# Designing a minibinder for a DUF2829 protein

The target is a DUF2829 domain-containing protein from Faecalibacillus intestinalis.

Target sequence: MEFKKALELMKQGMKMKLPSWGGYWFYDNEKEAIIMHTKEGKELDIRETERVEYTALNICSNEWMIADKNNCPELGRVATFGFDEAIKYLKRGLKVKRKGWNGNGMYVFIADATDLTNCLSAGSFECVSSLCLKNAQNKLCVGWVASQEDMLANDWSFVE

Starting binder: GPEEQDAINEALHAYQVGLLKKMLATGSASKDIVLWLNRKFKAQFKGADPKFAERFDAMEKEIEAHFAELKAKGLQ

In silico complex, binder last:
């Protein structure tokens, strides 16, 4: 679709992209501005871009499309989730963090029973899989316990 | 409706002019590219209120004057 139609849809709350994009554009009704959400997760008003010529060429395109989780990598990797989803991802072997940890390099993961048994001088004891925290000092804390605030949070996200 | 379409046209025009003026201020694009973009932007308003076409015609003169000034000063 032409950009005029894309802008109309953005003002209605749609996210819009060009076919090759990892990110999308959307309209912020409070700012009354078109905001670019990059494939790296950065947001800026498109008028503040350093890539002015490129941005102008995008407005000239007729290939605008509605962005969704199936055609837009940044929407497919989406942002934040509740603790129920965080636990599902942890059990799949993924690393998760709170957005509120503000880039302190902190994250949670599951260390499996075999790895823990091999690493610990537990004698005849076998370990169970355990939640671990990588803390802000780049140290692993085995046996992390989620607080009530952590369990009720909706700001869980992927590390990678 | 007609009021919503005029509001969309005004918003689109404002973004396009802002980008063109930023290209002029930063020197990020050649004269030919800026003129070509101005004409492409104008074409998006075919069949709209003639005021938009008039604004792009005035912008073409502004673009030409800008690059003429740079050439006269030896700046590119």

All structures and binding outcomes here are computed, not measured.

## The two binder helices

Q: Binder Ile8 rests against target Glu8 and Lys11, while binder Gln16 grazes target Ile59. Does I8R+Q16F improve or worsen binding?

A: It worsens predicted binding, so the starting design remains the baseline. The binder repositions, with Arg8 holding no contact and Phe16 grazing target Glu53. Losing the compact isoleucine may loosen helix 1.

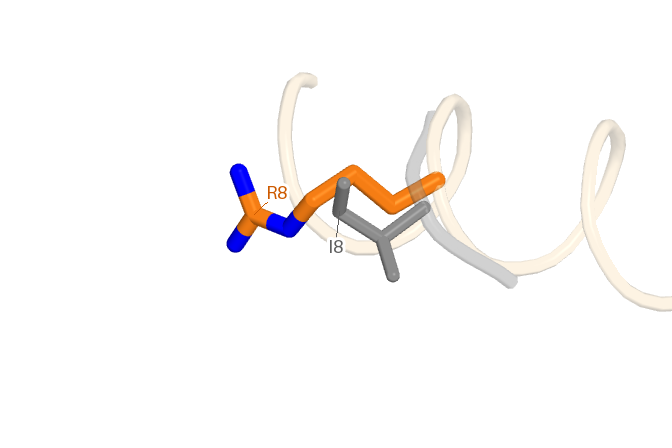
I8R with the binders overlaid, old side chain gray and new orange; target residues, blue elsewhere, are too distant to draw. Dashes in these pictures mark polar contacts in a single prediction; the discussion ignores those that don't recur across predictions.

Q: Binder Asp6 has no lasting contact; Tyr15 lies against target Ile34, Ile46 and Arg47 and hydrogen-bonds to the Ile34 backbone. How would D6E+Y15I change the interaction?

A: It would greatly strengthen it, by prediction, and becomes the baseline. Binder Ile15 meets target Leu7 and Ile34, and binder Leu12 also reaches that leucine. Binder Glu6 stays free, and Lys22 loses its bond to target Thr49. Hydrophobic packing may explain the gain, though neither mutation is tested alone.

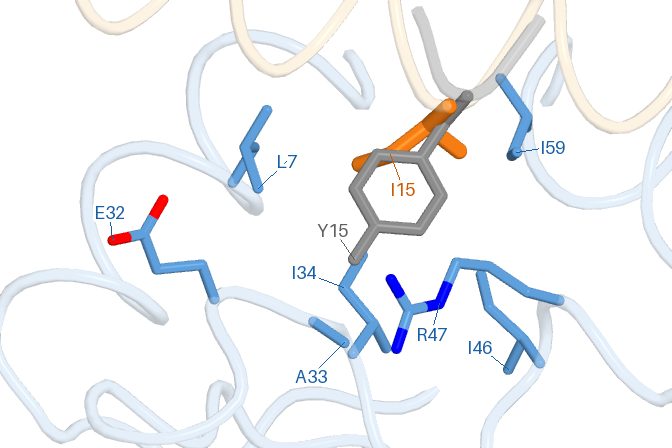
Y15I among target Leu7, Ile34, Ile46 and Arg47.

Q: Binder Phe41 covers target Ala56, Ile59 and Cys60; binder Phe45 makes no lasting contact. Can F41V+F45I be regarded as beneficial?

A: No, it is predicted to be highly detrimental, with no reliable placement of the binder. The lost rings may support the interface, the binder's fold, or both.

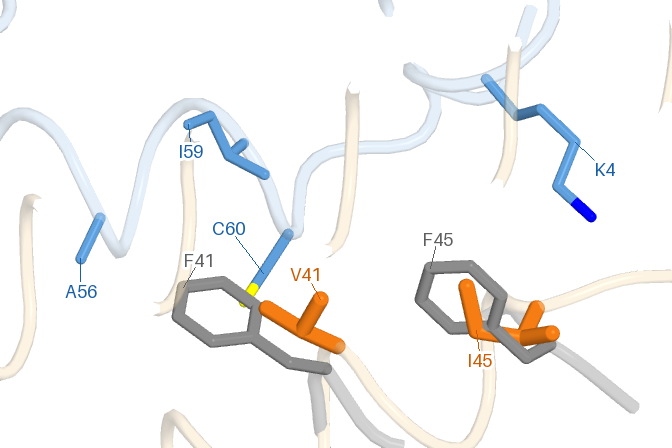
F41V+F45I overlaid on the earlier pose, near target Ala56, Ile59 and Cys60.

Q: Binder Leu12 touches target Phe3, Lys4 and Leu7; binder Ile15 touches target Leu7 and Ile34. Does L12D+I15N bind better or worse than the baseline?

A: Far worse; predicted binding drops sharply. In a changed pose, target Glu53 hydrogen-bonds to binder Asn15 but sits near the similarly charged Asp12. These polar side chains probably suit the original hydrophobic patch poorly.

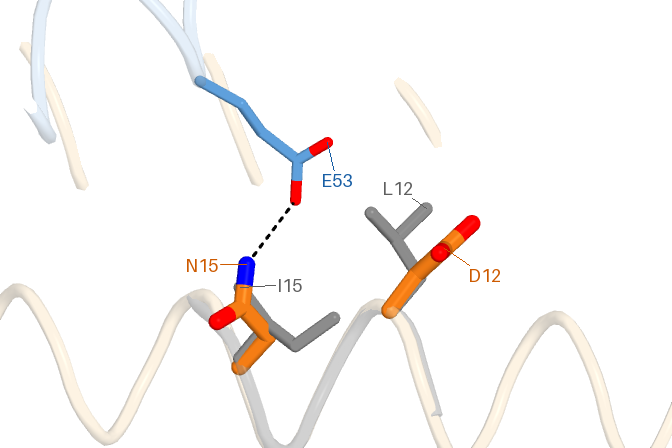
L12D+I15N near target Glu53, with the binders overlaid.

## Around target Lys4 and Ala56

Q: Binder Asn9 hydrogen-bonds to target Lys4, and binder Lys22 leans on target Glu48 and Val52. Does N9Y+K22H improve or worsen binding?

A: It greatly worsens predicted binding. Tyr9 touches target Lys4 without that bond. His22 keeps its predecessor's contacts and bonds to the target's Arg47 backbone, while binder Gln5 bonds to target Lys4 and Glu8. These contacts do not explain so large a drop.

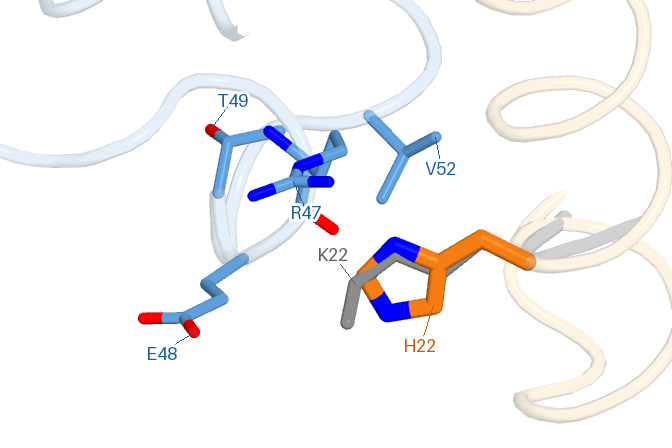
K22H beside target Arg47, Glu48 and Val52.

Q: Binder Asn9 bonds to target Lys4, and binder Leu37 sits on target Ala56. How would N9Q+L37T change the interaction?

A: It is expected to weaken it. Gln9 touches the lysine without a hydrogen bond, and Thr37 scarcely reaches the alanine. Either loss could be responsible.

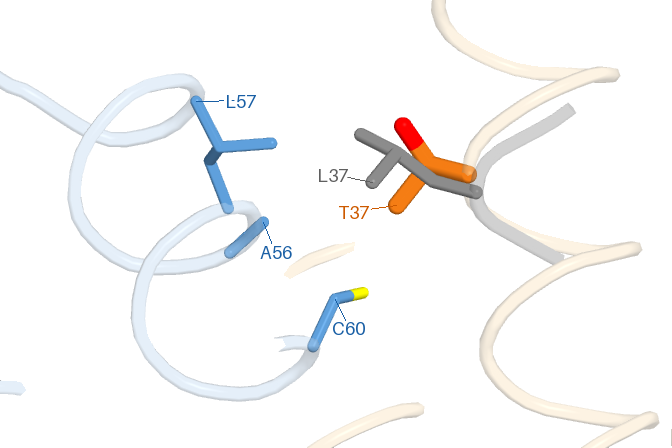
L37T near target Ala56, Leu57 and Cys60.

Q: Binder Ala11 grazes target Leu7; binder Leu12 contacts target Phe3, Lys4 and Leu7. Is A11L+L12A beneficial?

A: No, it is predicted to be inconsequential, and the baseline stands. Ala12 keeps only target Lys4, but Leu11 reaches target Leu7, Lys11 and Tyr27. Binder Ile8, Gln16 and Phe45 also gain contacts, so new packing may offset what is lost.

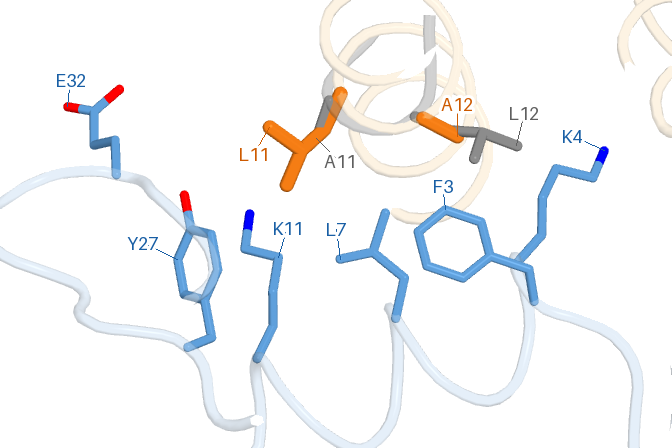
A11L+L12A among target Phe3, Lys4, Leu7, Lys11 and Tyr27.

Q: Binder Ile8 meets target Glu8 and Lys11; binder Leu19 nestles among target Val52, Thr55 and Ala56. Does I8K+L19Y bind better or worse?

A: Much worse, by prediction. The binder shifts, leaving its Lys8 free and Tyr19 against target Ala56, Leu57 and Cys60. Added charge at position 8 or bulk at 19 may disfavor the original fit.

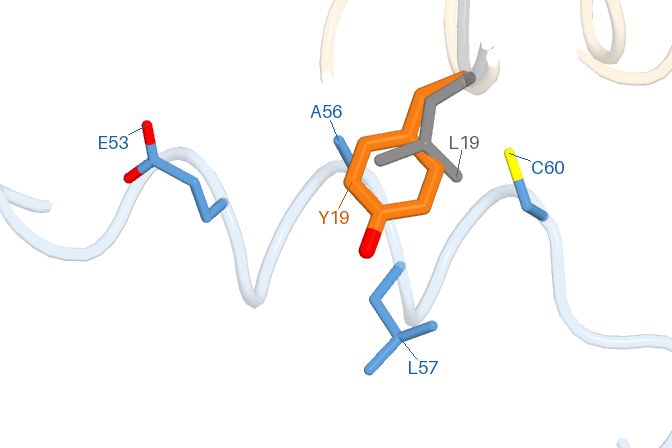
L19Y near target Ala56, Leu57 and Cys60, with the binders overlaid.

Q: Binder Leu12, Leu19 and Phe41 cover target patches around Phe3, Val52 and Ile59, respectively. Does L12E+L19V+F41W improve or worsen binding?

A: It severely worsens modelled binding, despite a salt bridge from Glu12 to target Lys4. Val19 retains only target Ala56. Trp41 keeps the phenylalanine's contacts, but binder Ile33, Trp36 and Leu37 lose theirs, suggesting that helix 2 partly lifts away.

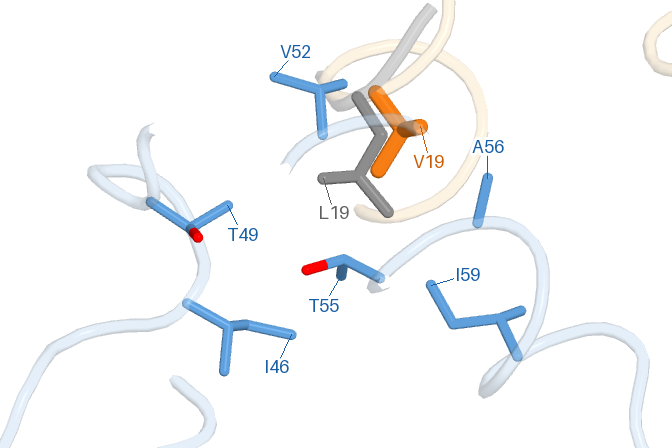
L19V facing target Val52, Thr55 and Ala56.

## Around target Lys11 and Glu53

Q: Binder Ala11 grazes target Leu7, binder Ile15 touches target Leu7 and Ile34, and binder Ile33 meets target Glu53. How would A11E+I15Y+I33R change the interaction?

A: It is predicted to strengthen it, and this variant becomes the baseline. Glu11 forms a salt bridge with target Lys11 and a hydrogen bond with target Tyr27, while Arg33 pairs with target Glu53. Binder Tyr15 and Lys22 regain their starting contacts, and binder Leu12 leaves target Leu7. Complementary charges plausibly help, though no mutation's share is isolated.

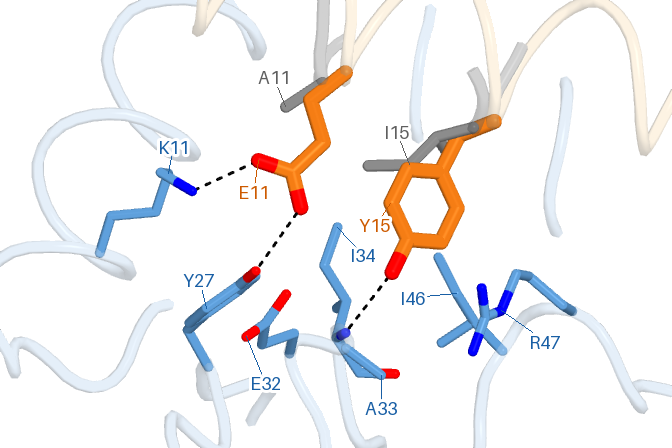
A11E+I15Y with target Lys11, Tyr27, Ile34, Ile46 and Arg47.

Q: Binder Ile8 and Leu12 lie along the target's first helix, and binder Gln44 hydrogen-bonds with target Lys4 and Ile59. Can I8R+L12E+Q44N be considered beneficial?

A: No, it is computed to be very harmful, and no dependable pose emerges. Charges replacing hydrophobic side chains may disrupt packing, and the shorter Asn44 may lack reach.

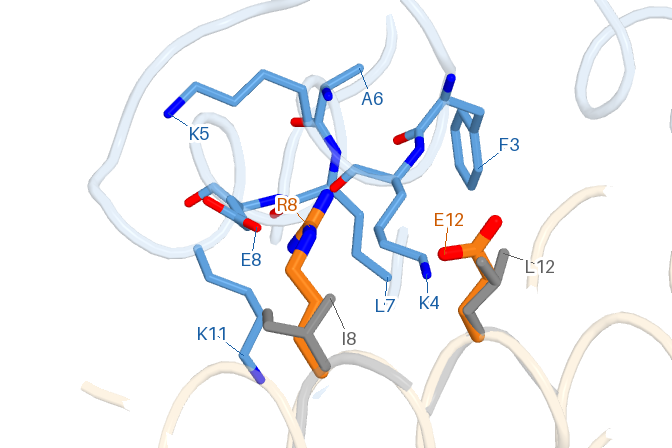
I8R+L12E overlaid on the earlier pose, near target Phe3, Lys4, Glu8 and Lys11.

Q: Binder Ile8 contacts target Glu8 and Lys11, binder Glu11 bonds to target Lys11 and Tyr27, and binder Lys22 bonds to the target backbone at Arg47 and Thr49. Does I8F+E11I+K22N bind better or worse?

A: Far worse in the prediction. Phe8 preserves the packing, but Ile11 and Asn22 lose those bonds, and binder Gln44 releases target Lys4. A new bond from binder Tyr15 to target Asp45 apparently cannot compensate.

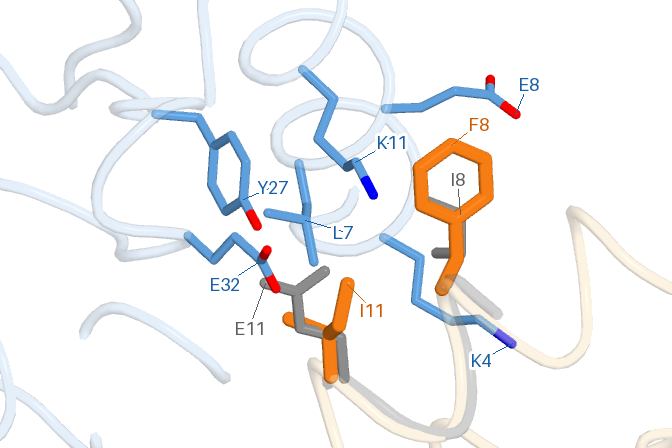
I8F+E11I beside target Glu8, Lys11 and Tyr27.

## The target helix from Val52 to Cys60 and its surroundings

Q: Binder Glu11 pairs with target Lys11, while binder Leu19 and Phe41 flank target Ala56. Does E11M+L19T+F41W improve or worsen binding?

A: It greatly worsens predicted binding. Met11 packs broadly but loses the salt bridge, and Thr19 touches only target Ala56. Binder Arg33, Trp36 and Leu37 lose packing, again suggesting that Trp41 combined with a smaller residue 19 unseats helix 2.

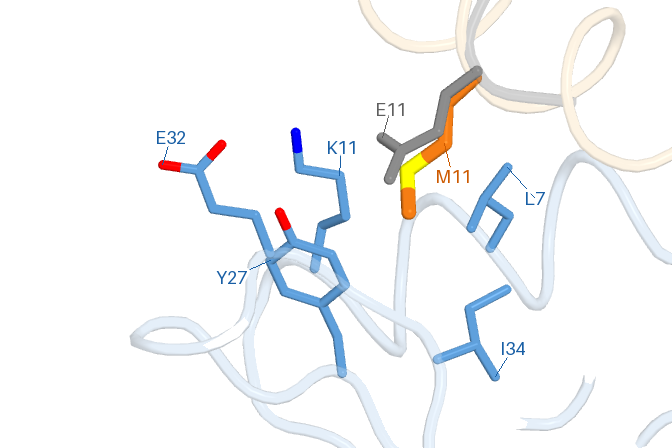
E11M among target Leu7, Lys11, Tyr27 and Ile34.

Q: Binder Gln5 brushes target Lys4 and Glu8, binder Ile8 meets target Glu8 and Lys11, and binder Leu19 contacts target Val52, Thr55 and Ala56. How would Q5Y+I8H+L19W change the interaction?

A: It is expected to weaken it substantially. Tyr5 holds no contact, yet His8 bonds to target Lys11, and Trp19 additionally reaches target Ile46 and Ile59. The contacts leave the loss unexplained.

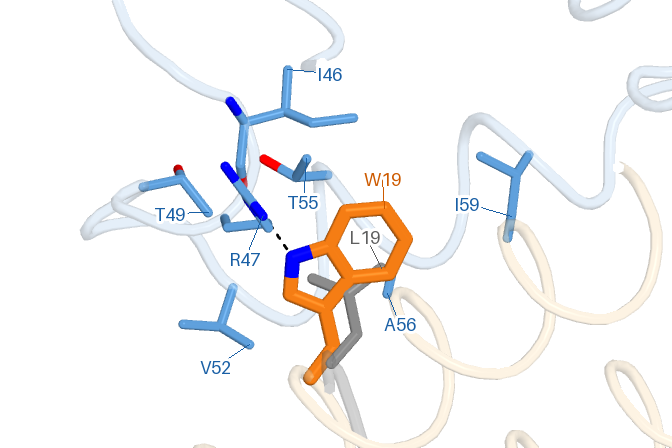
L19W among target Ile46, Val52, Thr55, Ala56 and Ile59.

Q: Binder Ile8 touches target Glu8 and Lys11; binder Phe41 spans target Ala56, Ile59 and Cys60. Is I8L+F41L beneficial?

A: No, it is predicted to be detrimental. Leu8 trades target Lys11 for Lys4 and Leu7, Leu41 keeps only target Cys60, and binder Gln44 loses its bond to target Lys4. Leucine probably covers this surface less well than a flat ring.

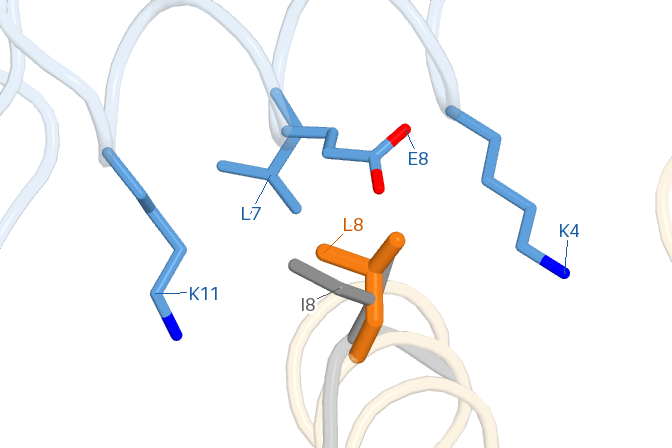
I8L beside target Lys4, Leu7, Glu8 and Lys11.

Q: Binder Glu11 pairs with target Lys11, binder Met23 touches target Val52 and Glu53, and binder Phe41 covers the target's Ile59 patch. Does E11R+M23L+F41H bind better or worse?

A: Much worse by computation, with no trustworthy pose. Arg11 may repel target Lys11, and His41 may be too polar for its patch.

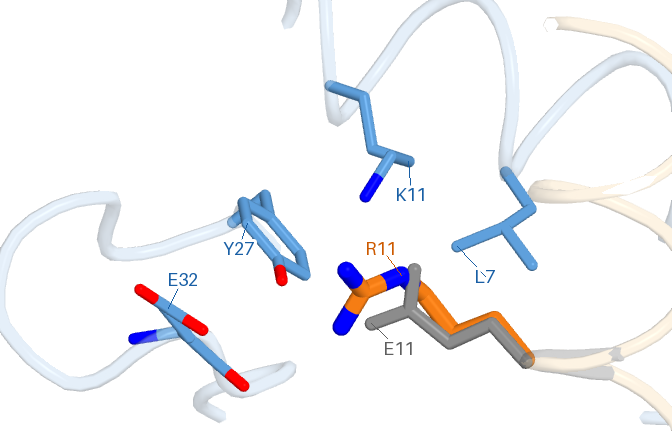
E11R overlaid on the earlier pose, near target Lys11 and Tyr27.

Q: Binder Glu11 bonds to target Lys11 and Tyr27, binder Lys22 to the target's Arg47 loop, and binder Phe41 covers target Ala56, Ile59 and Cys60. Does E11V+K22N+F41M improve or worsen binding?

A: It sharply worsens predicted binding. Val11, Asn22 and Met41 touch only target Leu7, Val52 and Ala56, respectively. These losses likely outweigh binder Tyr15's new bonds to target Asp45 and Arg47.

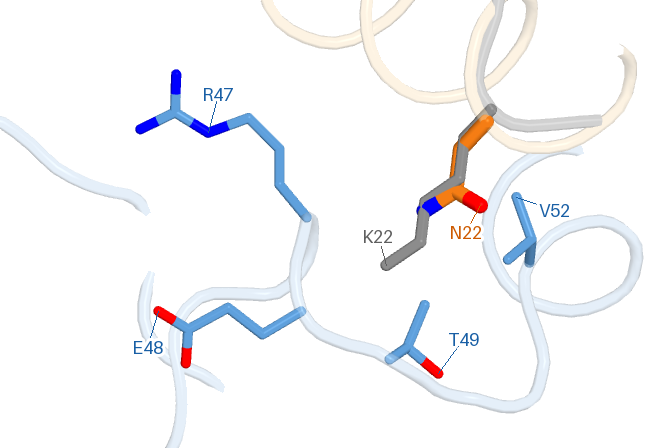
K22N beside target Arg47, Thr49 and Val52.

## The whole interface

The best design carries D6E+A11E+I33R and is predicted, with a confident interface, to bind far better than the start.

Final binder: GPEEQEAINEELHAYQVGLLKKMLATGSASKDRVLWLNRKFKAQFKGADPKFAERFDAMEKEIEAHFAELKAKGLQ

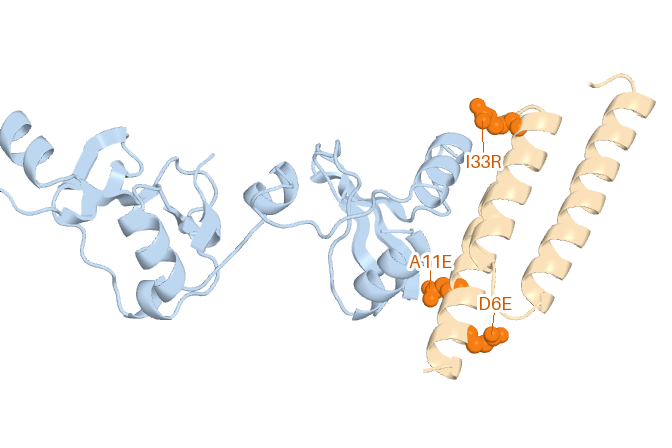
The final complex, target pale blue and binder pale orange, with side chains changed from the start as orange spheres.

The predictions favor a hydrophobic core of binder Ile8 and Leu12 on the target's first helix, and binder Leu19 and Phe41 around target Ala56, supported by binder Met23, Trp36 and Leu37. Binder position 15 accepts tyrosine or isoleucine, and Ala12 is tolerated alongside Leu11.

Around that core, they favor an acid at binder position 11 facing target Lys11 and Tyr27, arginine at 33 facing target Glu53, and a long lysine at 22 reaching the target's loop backbone. Binder Asn9 and Gln44 supply further hydrogen bonds.

They disfavor variants that put charge at binder position 8 or 12, resize Leu19 or replace Phe41, even when new contacts appear. Because every variant combines mutations, these preferences remain inferences.